The target is a YncE family protein from Streptomyces.

Target sequence: MTPDGRRLYVTDQLGTVSVVDTATGKVTGGPIPVGWHPKDVAVSPDGRRAYVTGEGSDSLSVIDTSTNKVTDTIYVHQPTRIALTPDGRHAWITQFWGGLVWVIDF

Starting minibinder sequence: SNIYPYLVEDENGNITEGLLEIPDEAEELEEEFEMKIREKRHKVYEEVKKEVTGGKQPTSKKDRKKVAKKLNKKMAKVYKKEIKKFKKEIKKLQ

This is the structural model for those sequences.
Amino acid sequence: MTPDGRRLYVTDQLGTVSVVDTATGKVTGGPIPVGWHPKDVAVSPDGRRAYVTGEGSDSLSVIDTSTNKVTDTIYVHQPTRIALTPDGRHAWITQFWGGLVWVIDF
Amino acid sequence: SNIYPYLVEDENGNITEGLLEIPDEAEELEEEFEMKIREKRHKVYEEVKKEVTGGKQPTSKKDRKKVAKKLNKKMAKVYKKEIKKFKKEIKKLQ
Repeated sequence: MTPDGRRLYVTDQLGTVSVVDTATGKVTGGPIPVGWHPKDVAVSPDGRRAYVTGEGSDSLSVIDTSTNKVTDTIYVHQPTRIALTPDGRHAWITQFWGGLVWVIDF
Repeated sequence: SNIYPYLVEDENGNITEGLLEIPDEAEELEEEFEMKIREKRHKVYEEVKKEVTGGKQPTSKKDRKKVAKKLNKKMAKVYKKEIKKFKKEIKKLQ
């Protein structure tokens, strides 16, 4: 969910993200192609980026929330869960086999 | 039915996306297939990691790109073999 509480970035099993307006419950954006078998989404504290783990494609997709387009794809081996630091500059990502990955320079 | 994306190597050696339609009656076979793909991807990742970084986790952008390229090329071959086997198993249900 974006920090203002107005938009949800929601994954599906087909490797897309939809944007939902929380006031109406309607889809207002997407489908945004991301990595396969997406597992988690985190929105940056400033609301400008959304990060999607694609476990099936070893990807972390970076979405510009103003355009709803993927602007970068970062290789991460079998990512599952993602948590951002409060300043939004770093991520902690879990991997399917139980490892942790520190990702720097968003 | 479900749509399952996979890696394909085309005539020019480029890695592209293929889509596999999986019928609803094959749900248990799909779960087994997905786990097999995860296991093989992990084995290929360990091999590629050894080749690119000497076995260290690829933390730089350059090393991550190298690992991703090599992994995807090898995985396209793995997908080709595993999808062929999976389709034979689906046929047995039909």

All structures and outcomes described here are computer predictions, and none has been measured in the laboratory.

## Round 1: positions 68 and 71

The first round swaps Ala68 to Glu and Leu71 to Lys in the binder's second helix, where both residues rest against the target's Tyr75.

The design ranks better and becomes the running best. Both new side chains still meet Tyr75, and Lys71 adds a salt bridge to the target's Asp58, as does the binder's Arg41 to the target's Glu55. Better charge pairing is a likely reason, though neither swap is tested alone.

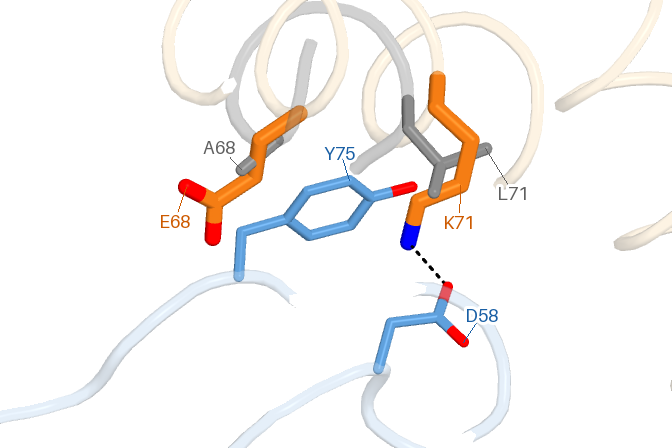
Leu71 to Lys and Ala68 to Glu beside the target's Asp58 and Tyr75, with old side chains gray, new ones orange and target residues blue. Throughout, dashed lines are the polar contacts of just the one model drawn; the discussion ignores those that don't recur across predictions.

## Round 2: positions 45 and 64

Next come Tyr45 to Ser, in the first helix, and Arg64 to Phe, in the second. Tyr45 lies against the target's Tyr75 and His77, while Arg64 touches the target's Ile74 and Tyr75 and pairs with its Asp105.

This variant ranks far worse, with no reliable placement on the target. Losing a broad ring, a charge pair or both could be responsible.

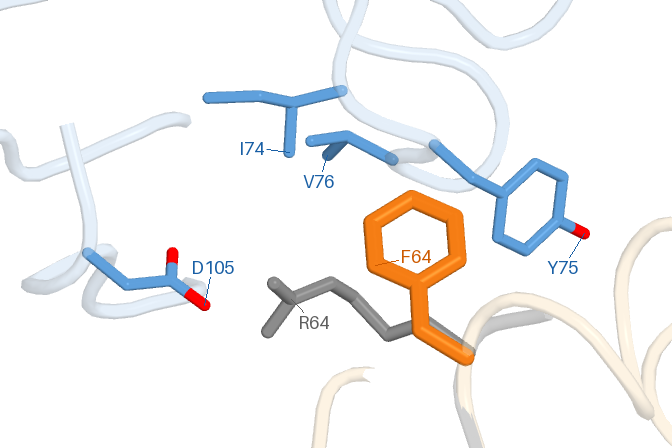
Arg64 to Phe, laid onto the earlier design's pose, with the target's Ile74, Tyr75, Val76 and Asp105.

## Round 3: positions 34 and 71

The swaps are Glu34 to Arg and Lys71 to Pro. Glu34, in the first helix, only grazes the target's His37, whereas Lys71 meets the target's Asp58 and Tyr75.

Together they are predicted to be harmful. Arg34 hydrogen-bonds to His37, but Pro71 keeps no stable contact. Proline lacks both lysine's charge and the backbone hydrogen a helix relies on, which probably outweighs the new bond.

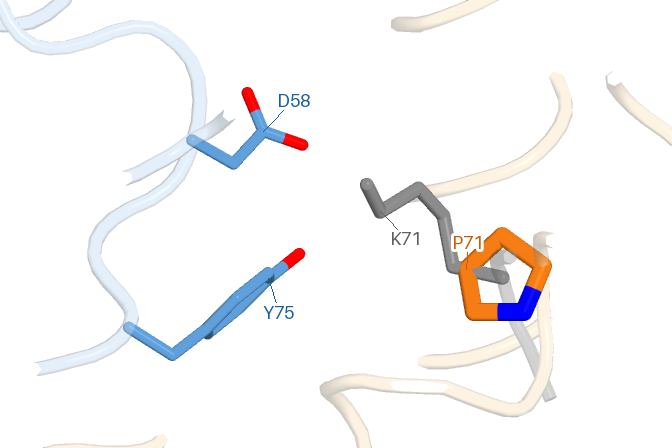
Lys71 to Pro, with the target's Asp58 and Tyr75.

## Round 4: positions 34 and 71 again

The same residues now change from Glu34 to Tyr, near the target's His37, and Lys71 to Arg, beside its Asp58 and Tyr75.

The result ranks worse. Arg71 keeps the salt bridge, and Tyr34 touches the target's Trp36, His37 and Gly56 and hydrogen-bonds to its Glu55. However, the binder's Leu7 and Glu17 leave Trp36 as its Tyr4 and Glu30 move in. The new ring may be disturbing a fit that already works.

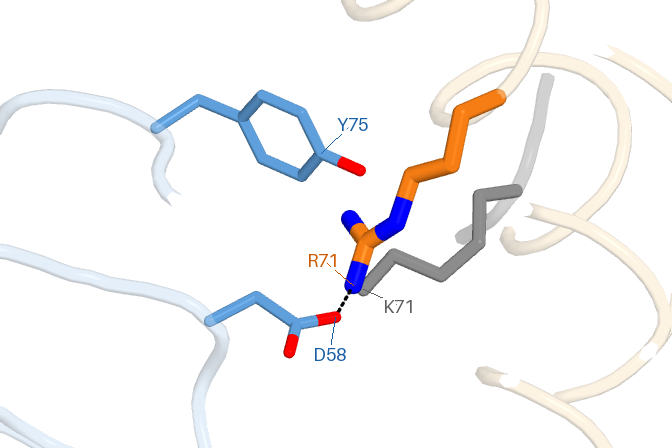
Lys71 to Arg, with the target's Asp58 and Tyr75.

## Round 5: positions 6 and 35

This round swaps Tyr6 to Phe and Met35 to Leu. Tyr6, in the first strand, brushes the target's Trp36, and Met35, in the first helix, nestles against the target's Phe96 and Trp97.

The design is predicted to bind worse. Phe6 remains marginal, and Leu35 has no lasting hold on either ring. Branched leucine may lack the reach of methionine's flexible chain.

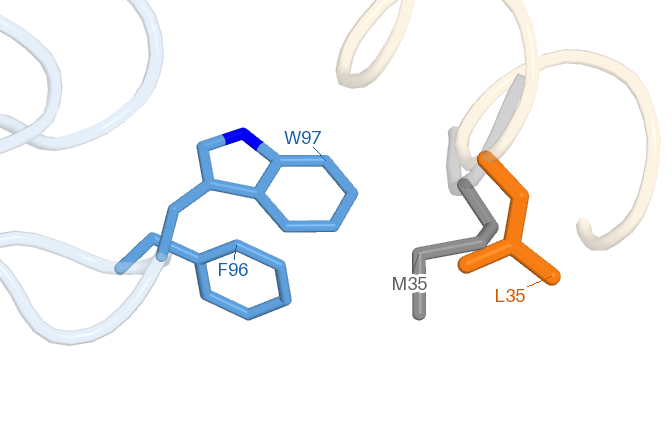
Met35 to Leu, with the target's Phe96 and Trp97.

## Round 6: positions 7 and 35

Here the swaps are Leu7 to Glu and Met35 to Phe. Leu7, in the first strand, covers the target's Trp36, while Met35 meets its Phe96 and Trp97.

The pair ranks worse. Neither new residue stays in contact, and the binder's Glu17 also lets go of Trp36. A charge is a poor substitute for leucine against a ring, and with both Leu and Phe losing contact at 35, shape seems to matter there beyond greasiness.

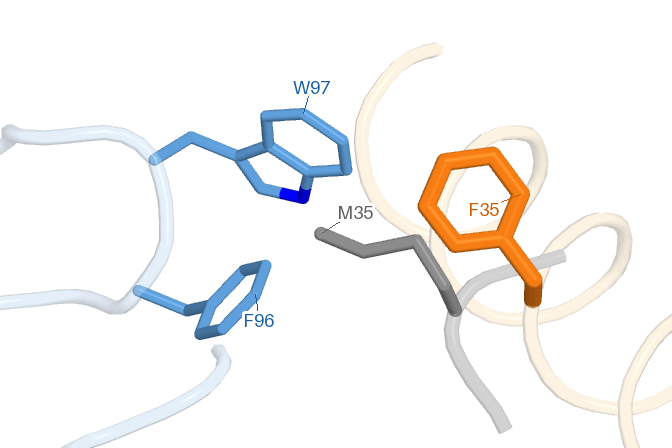
Met35 to Phe, with the target's Phe96 and Trp97.

## Round 7: positions 61 and 68

Two second-helix residues change, Lys61 to Leu and Glu68 to Leu. Lys61 is just within reach of the target's Asp105, and Glu68 leans on the target's Tyr75.

The prediction is far worse and yields no trustworthy pose. Both swaps replace a charge with a greasy group, perhaps where water is welcome, but the cause stays uncertain.

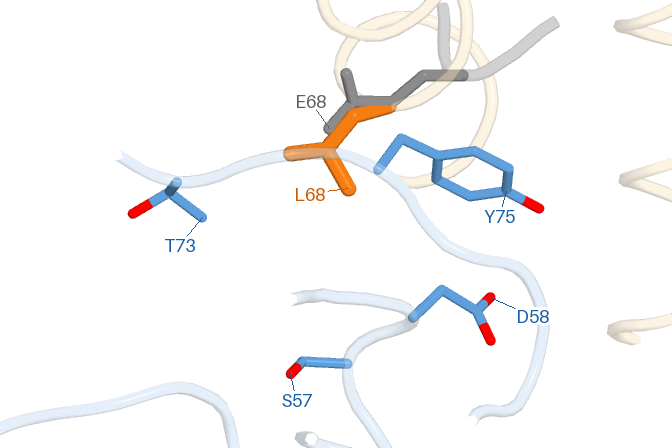
Glu68 to Leu, with the target's Ser57, Asp58, Thr73 and Tyr75.

## Round 8: positions 5 and 41

The binder takes Pro5 to Leu and Arg41 to Val. Pro5, in the first strand, sits against the target's Trp36. Arg41, in the first helix, forms salt bridges with the target's Glu55 and Asp58.

This ranks far worse, and the binder shifts position. Leu5 only skims the surface, while Val41 touches the target's Ser57 and Asp58 without any salt bridge. A short, uncharged side chain probably cannot anchor this acidic patch.

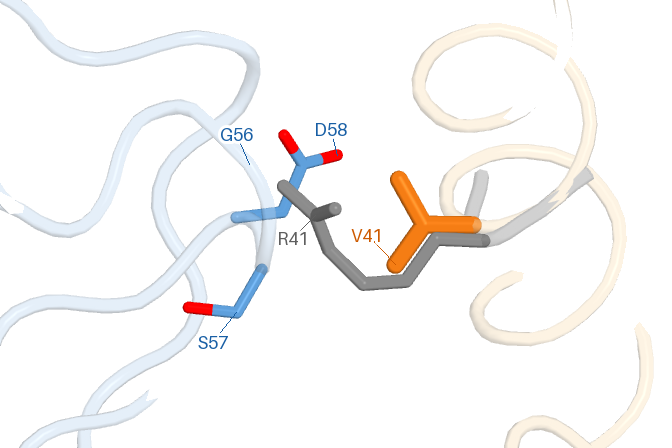
Arg41 to Val, with the old binder laid onto the new pose, near the target's Gly56, Ser57 and Asp58.

## Round 9: positions 7 and 64

This time the swaps are Leu7 to Phe, at the target's Trp36, and Arg64 to Tyr, where arginine meets the target's Ile74, Tyr75 and Asp105.

The combination is predicted to be very harmful. Phe7 still touches Trp36, but Tyr64 retains only Tyr75. The missing salt bridge to Asp105 is a plausible cause, consistent with round 2.

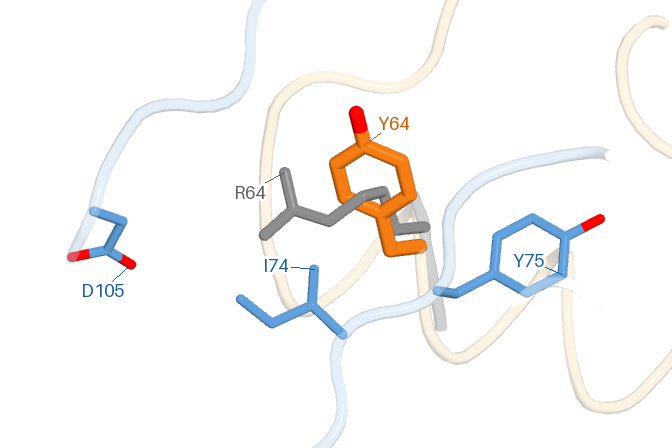
Arg64 to Tyr, with the target's Ile74, Tyr75 and Asp105.

## Round 10: positions 41 and 57

The round swaps Arg41 to Lys and Gln57 to Val. Arg41 pairs with the target's Glu55 and Asp58, and Gln57, in a binder loop, touches the target's Val101.

The design ranks better and takes over as the running best. Lys41 gives up Glu55 but keeps the Asp58 salt bridge, hydrogen-bonds to the backbone of the target's Gly56 and lies along its His77 and Gln78. Val57 stays on Val101. A slimmer positive side chain, a greasier loop contact or both may explain the gain.

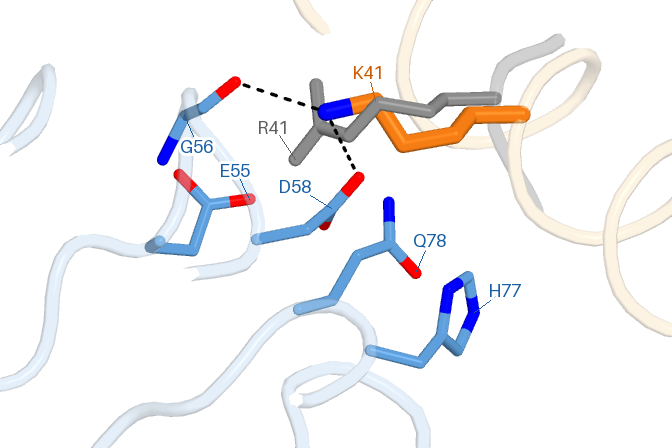
Arg41 to Lys, with the target's Glu55, Gly56, Asp58, His77 and Gln78.

## Round 11: positions 57 and 68

Now come Val57 to Leu and Glu68 to Leu, at residues that touch the target's Val101 and Tyr75, respectively.

Predicted binding is far worse. Leu57 hardly reaches Val101, while Leu68 still meets Tyr75. These small changes do not explain so large a drop, though Leu68, shared with round 7, is a suspect.

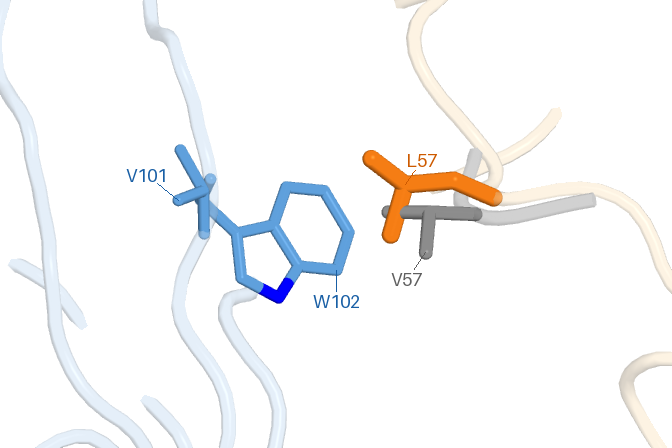
Val57 to Leu, with the target's Val101 and Trp102.

## Round 12: positions 38 and 64

The swaps are Arg38 to Leu and Arg64 to Met. Arg38, in the first helix, pairs with the target's Glu55 despite the like charge of its nearby Lys39. It also touches the target's Phe96 and makes backbone hydrogen bonds to its Gln78 and Trp97. Arg64 rests on the target's Ile74 and Tyr75.

The variant ranks far worse and cannot be placed with confidence. Greasy side chains can mimic arginine's stem but not its charged tip, which may be what is missed.

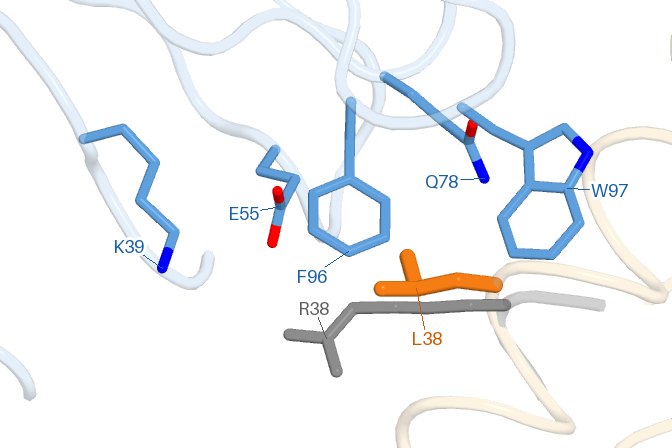
Arg38 to Leu, with the target's Lys39, Glu55, Gln78, Phe96 and Trp97.

## Round 13: positions 38 and 45

This round pairs Arg38 to Met with Tyr45 to Leu. Arg38 holds the target's Glu55 and Phe96, and Tyr45 meets its Tyr75 and His77.

The swaps are predicted to be very harmful, leaving the pose uncertain. Methionine cannot form a salt bridge and leucine has no flat ring, so either could be at fault.

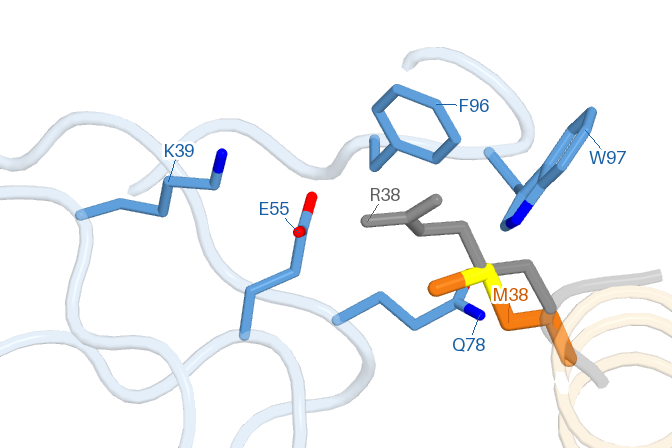
Arg38 to Met, with the target's Lys39, Glu55, Gln78, Phe96 and Trp97.

## Round 14: positions 38 and 68

Next are Arg38 to Gly, by the target's Glu55 and Phe96, and Glu68 to Gln, on its Tyr75.

The design ranks far worse. Gly38 preserves the backbone hydrogen bonds but loses Glu55 and Phe96. Gln68 stays on Tyr75, although the binder's Tyr45 slips off it. Backbone bonds alone appear insufficient at 38, and glycine may also loosen the helix.

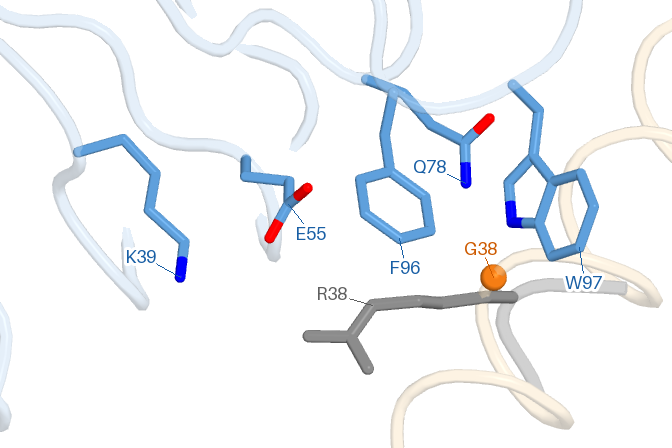
Arg38 to Gly, with the target's Lys39, Glu55, Gln78, Phe96 and Trp97.

## Round 15: positions 38 and 71

The binder receives Arg38 to Tyr and Lys71 to Phe. The old residues form salt bridges with the target's Glu55 and Asp58, respectively.

It is predicted to bind far worse, and no dependable pose emerges. Neutral rings presumably leave both acids poorly matched.

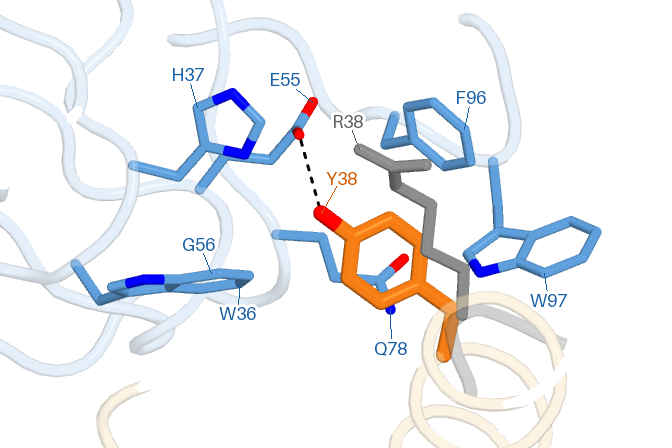
Arg38 to Tyr, with the target's Trp36, His37, Glu55, Gly56, Gln78, Phe96 and Trp97.

## Round 16: positions 45 and 57

The swaps are Tyr45 to Phe, against the target's Tyr75 and His77, and Val57 to Tyr, against its Val101.

This design ranks better and is the new running best. Phe45 keeps both contacts, suggesting that the ring matters more than the hydroxyl. Tyr57 still touches Val101 and adds a hydrogen bond to the backbone of His77, a possible source of the gain, though the swaps are not tested separately.

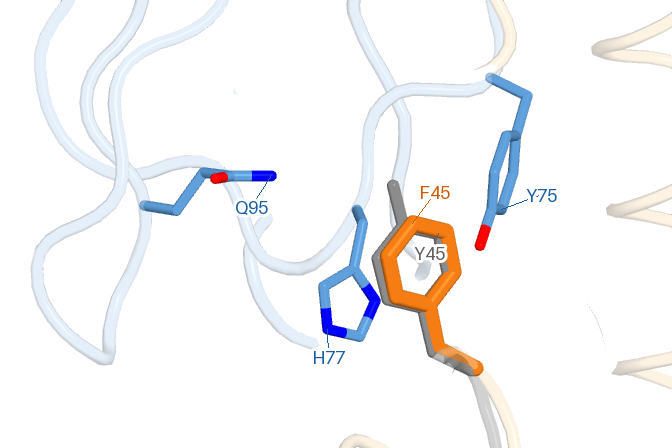
Tyr45 to Phe, with the target's Tyr75, His77 and Gln95.

## Round 17: positions 5 and 68

This round swaps Pro5 to Leu, at the target's Trp36, and Glu68 to Pro, at its Tyr75.

The result ranks far worse. Both new residues keep their partners, but the binder's Tyr4 leaves the target's His37 and the binder's Arg64 leaves Tyr75. Proline may distort the second helix, and removing Pro5 may relax the first strand.

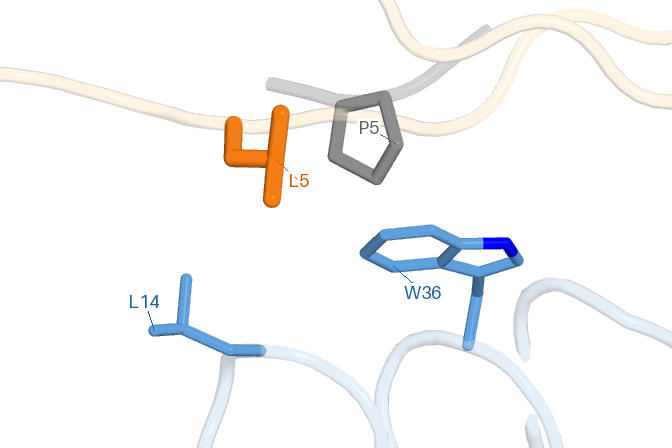
Pro5 to Leu, with the old binder laid onto the new pose, near the target's Leu14 and Trp36.

## What the target wants

The best design overall comes from round 16 and carries Lys41, Phe45, Tyr57, Glu68 and Lys71. It ranks far better than the start, with a confidently predicted interface.

Final sequence: SNIYPYLVEDENGNITEGLLEIPDEAEELEEEFEMKIREKKHKVFEEVKKEVTGGKYPTSKKDRKKVEKKKNKKMAKVYKKEIKKFKKEIKKLQ

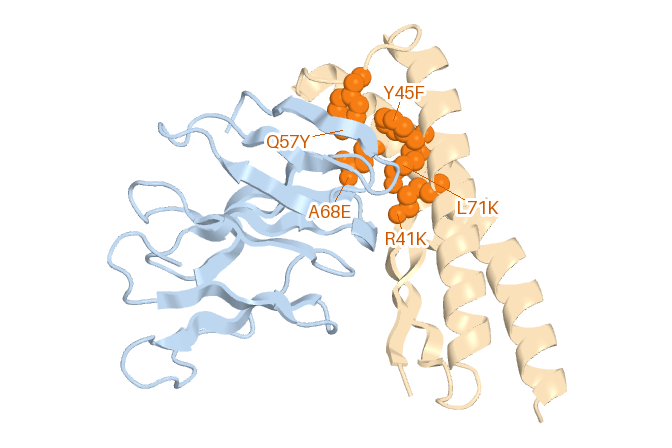
The whole final complex, with the target pale blue, the binder pale orange and side chains that differ from the start as orange spheres.

Because the swaps come in pairs, each preference is an inference. The predictions favor positive binder side chains facing the target's acids: Arg38 at Glu55, Lys41 and Lys71 at Asp58, and Arg64 at Asp105. They also favor close cover for the target's rings, with the binder's Pro5 and Leu7 on Trp36, Met35 on Phe96 and Trp97, Phe45 on Tyr75 and His77, and Glu68 beside Tyr75. In the binder's loop, Tyr57 offers both contact with the target's Val101 and a backbone hydrogen bond to its His77.

The predictions disfavor neutral replacements for those positive residues, loss of the ring at 45, leucine at 68, leucine or phenylalanine at 35, and proline within the second helix.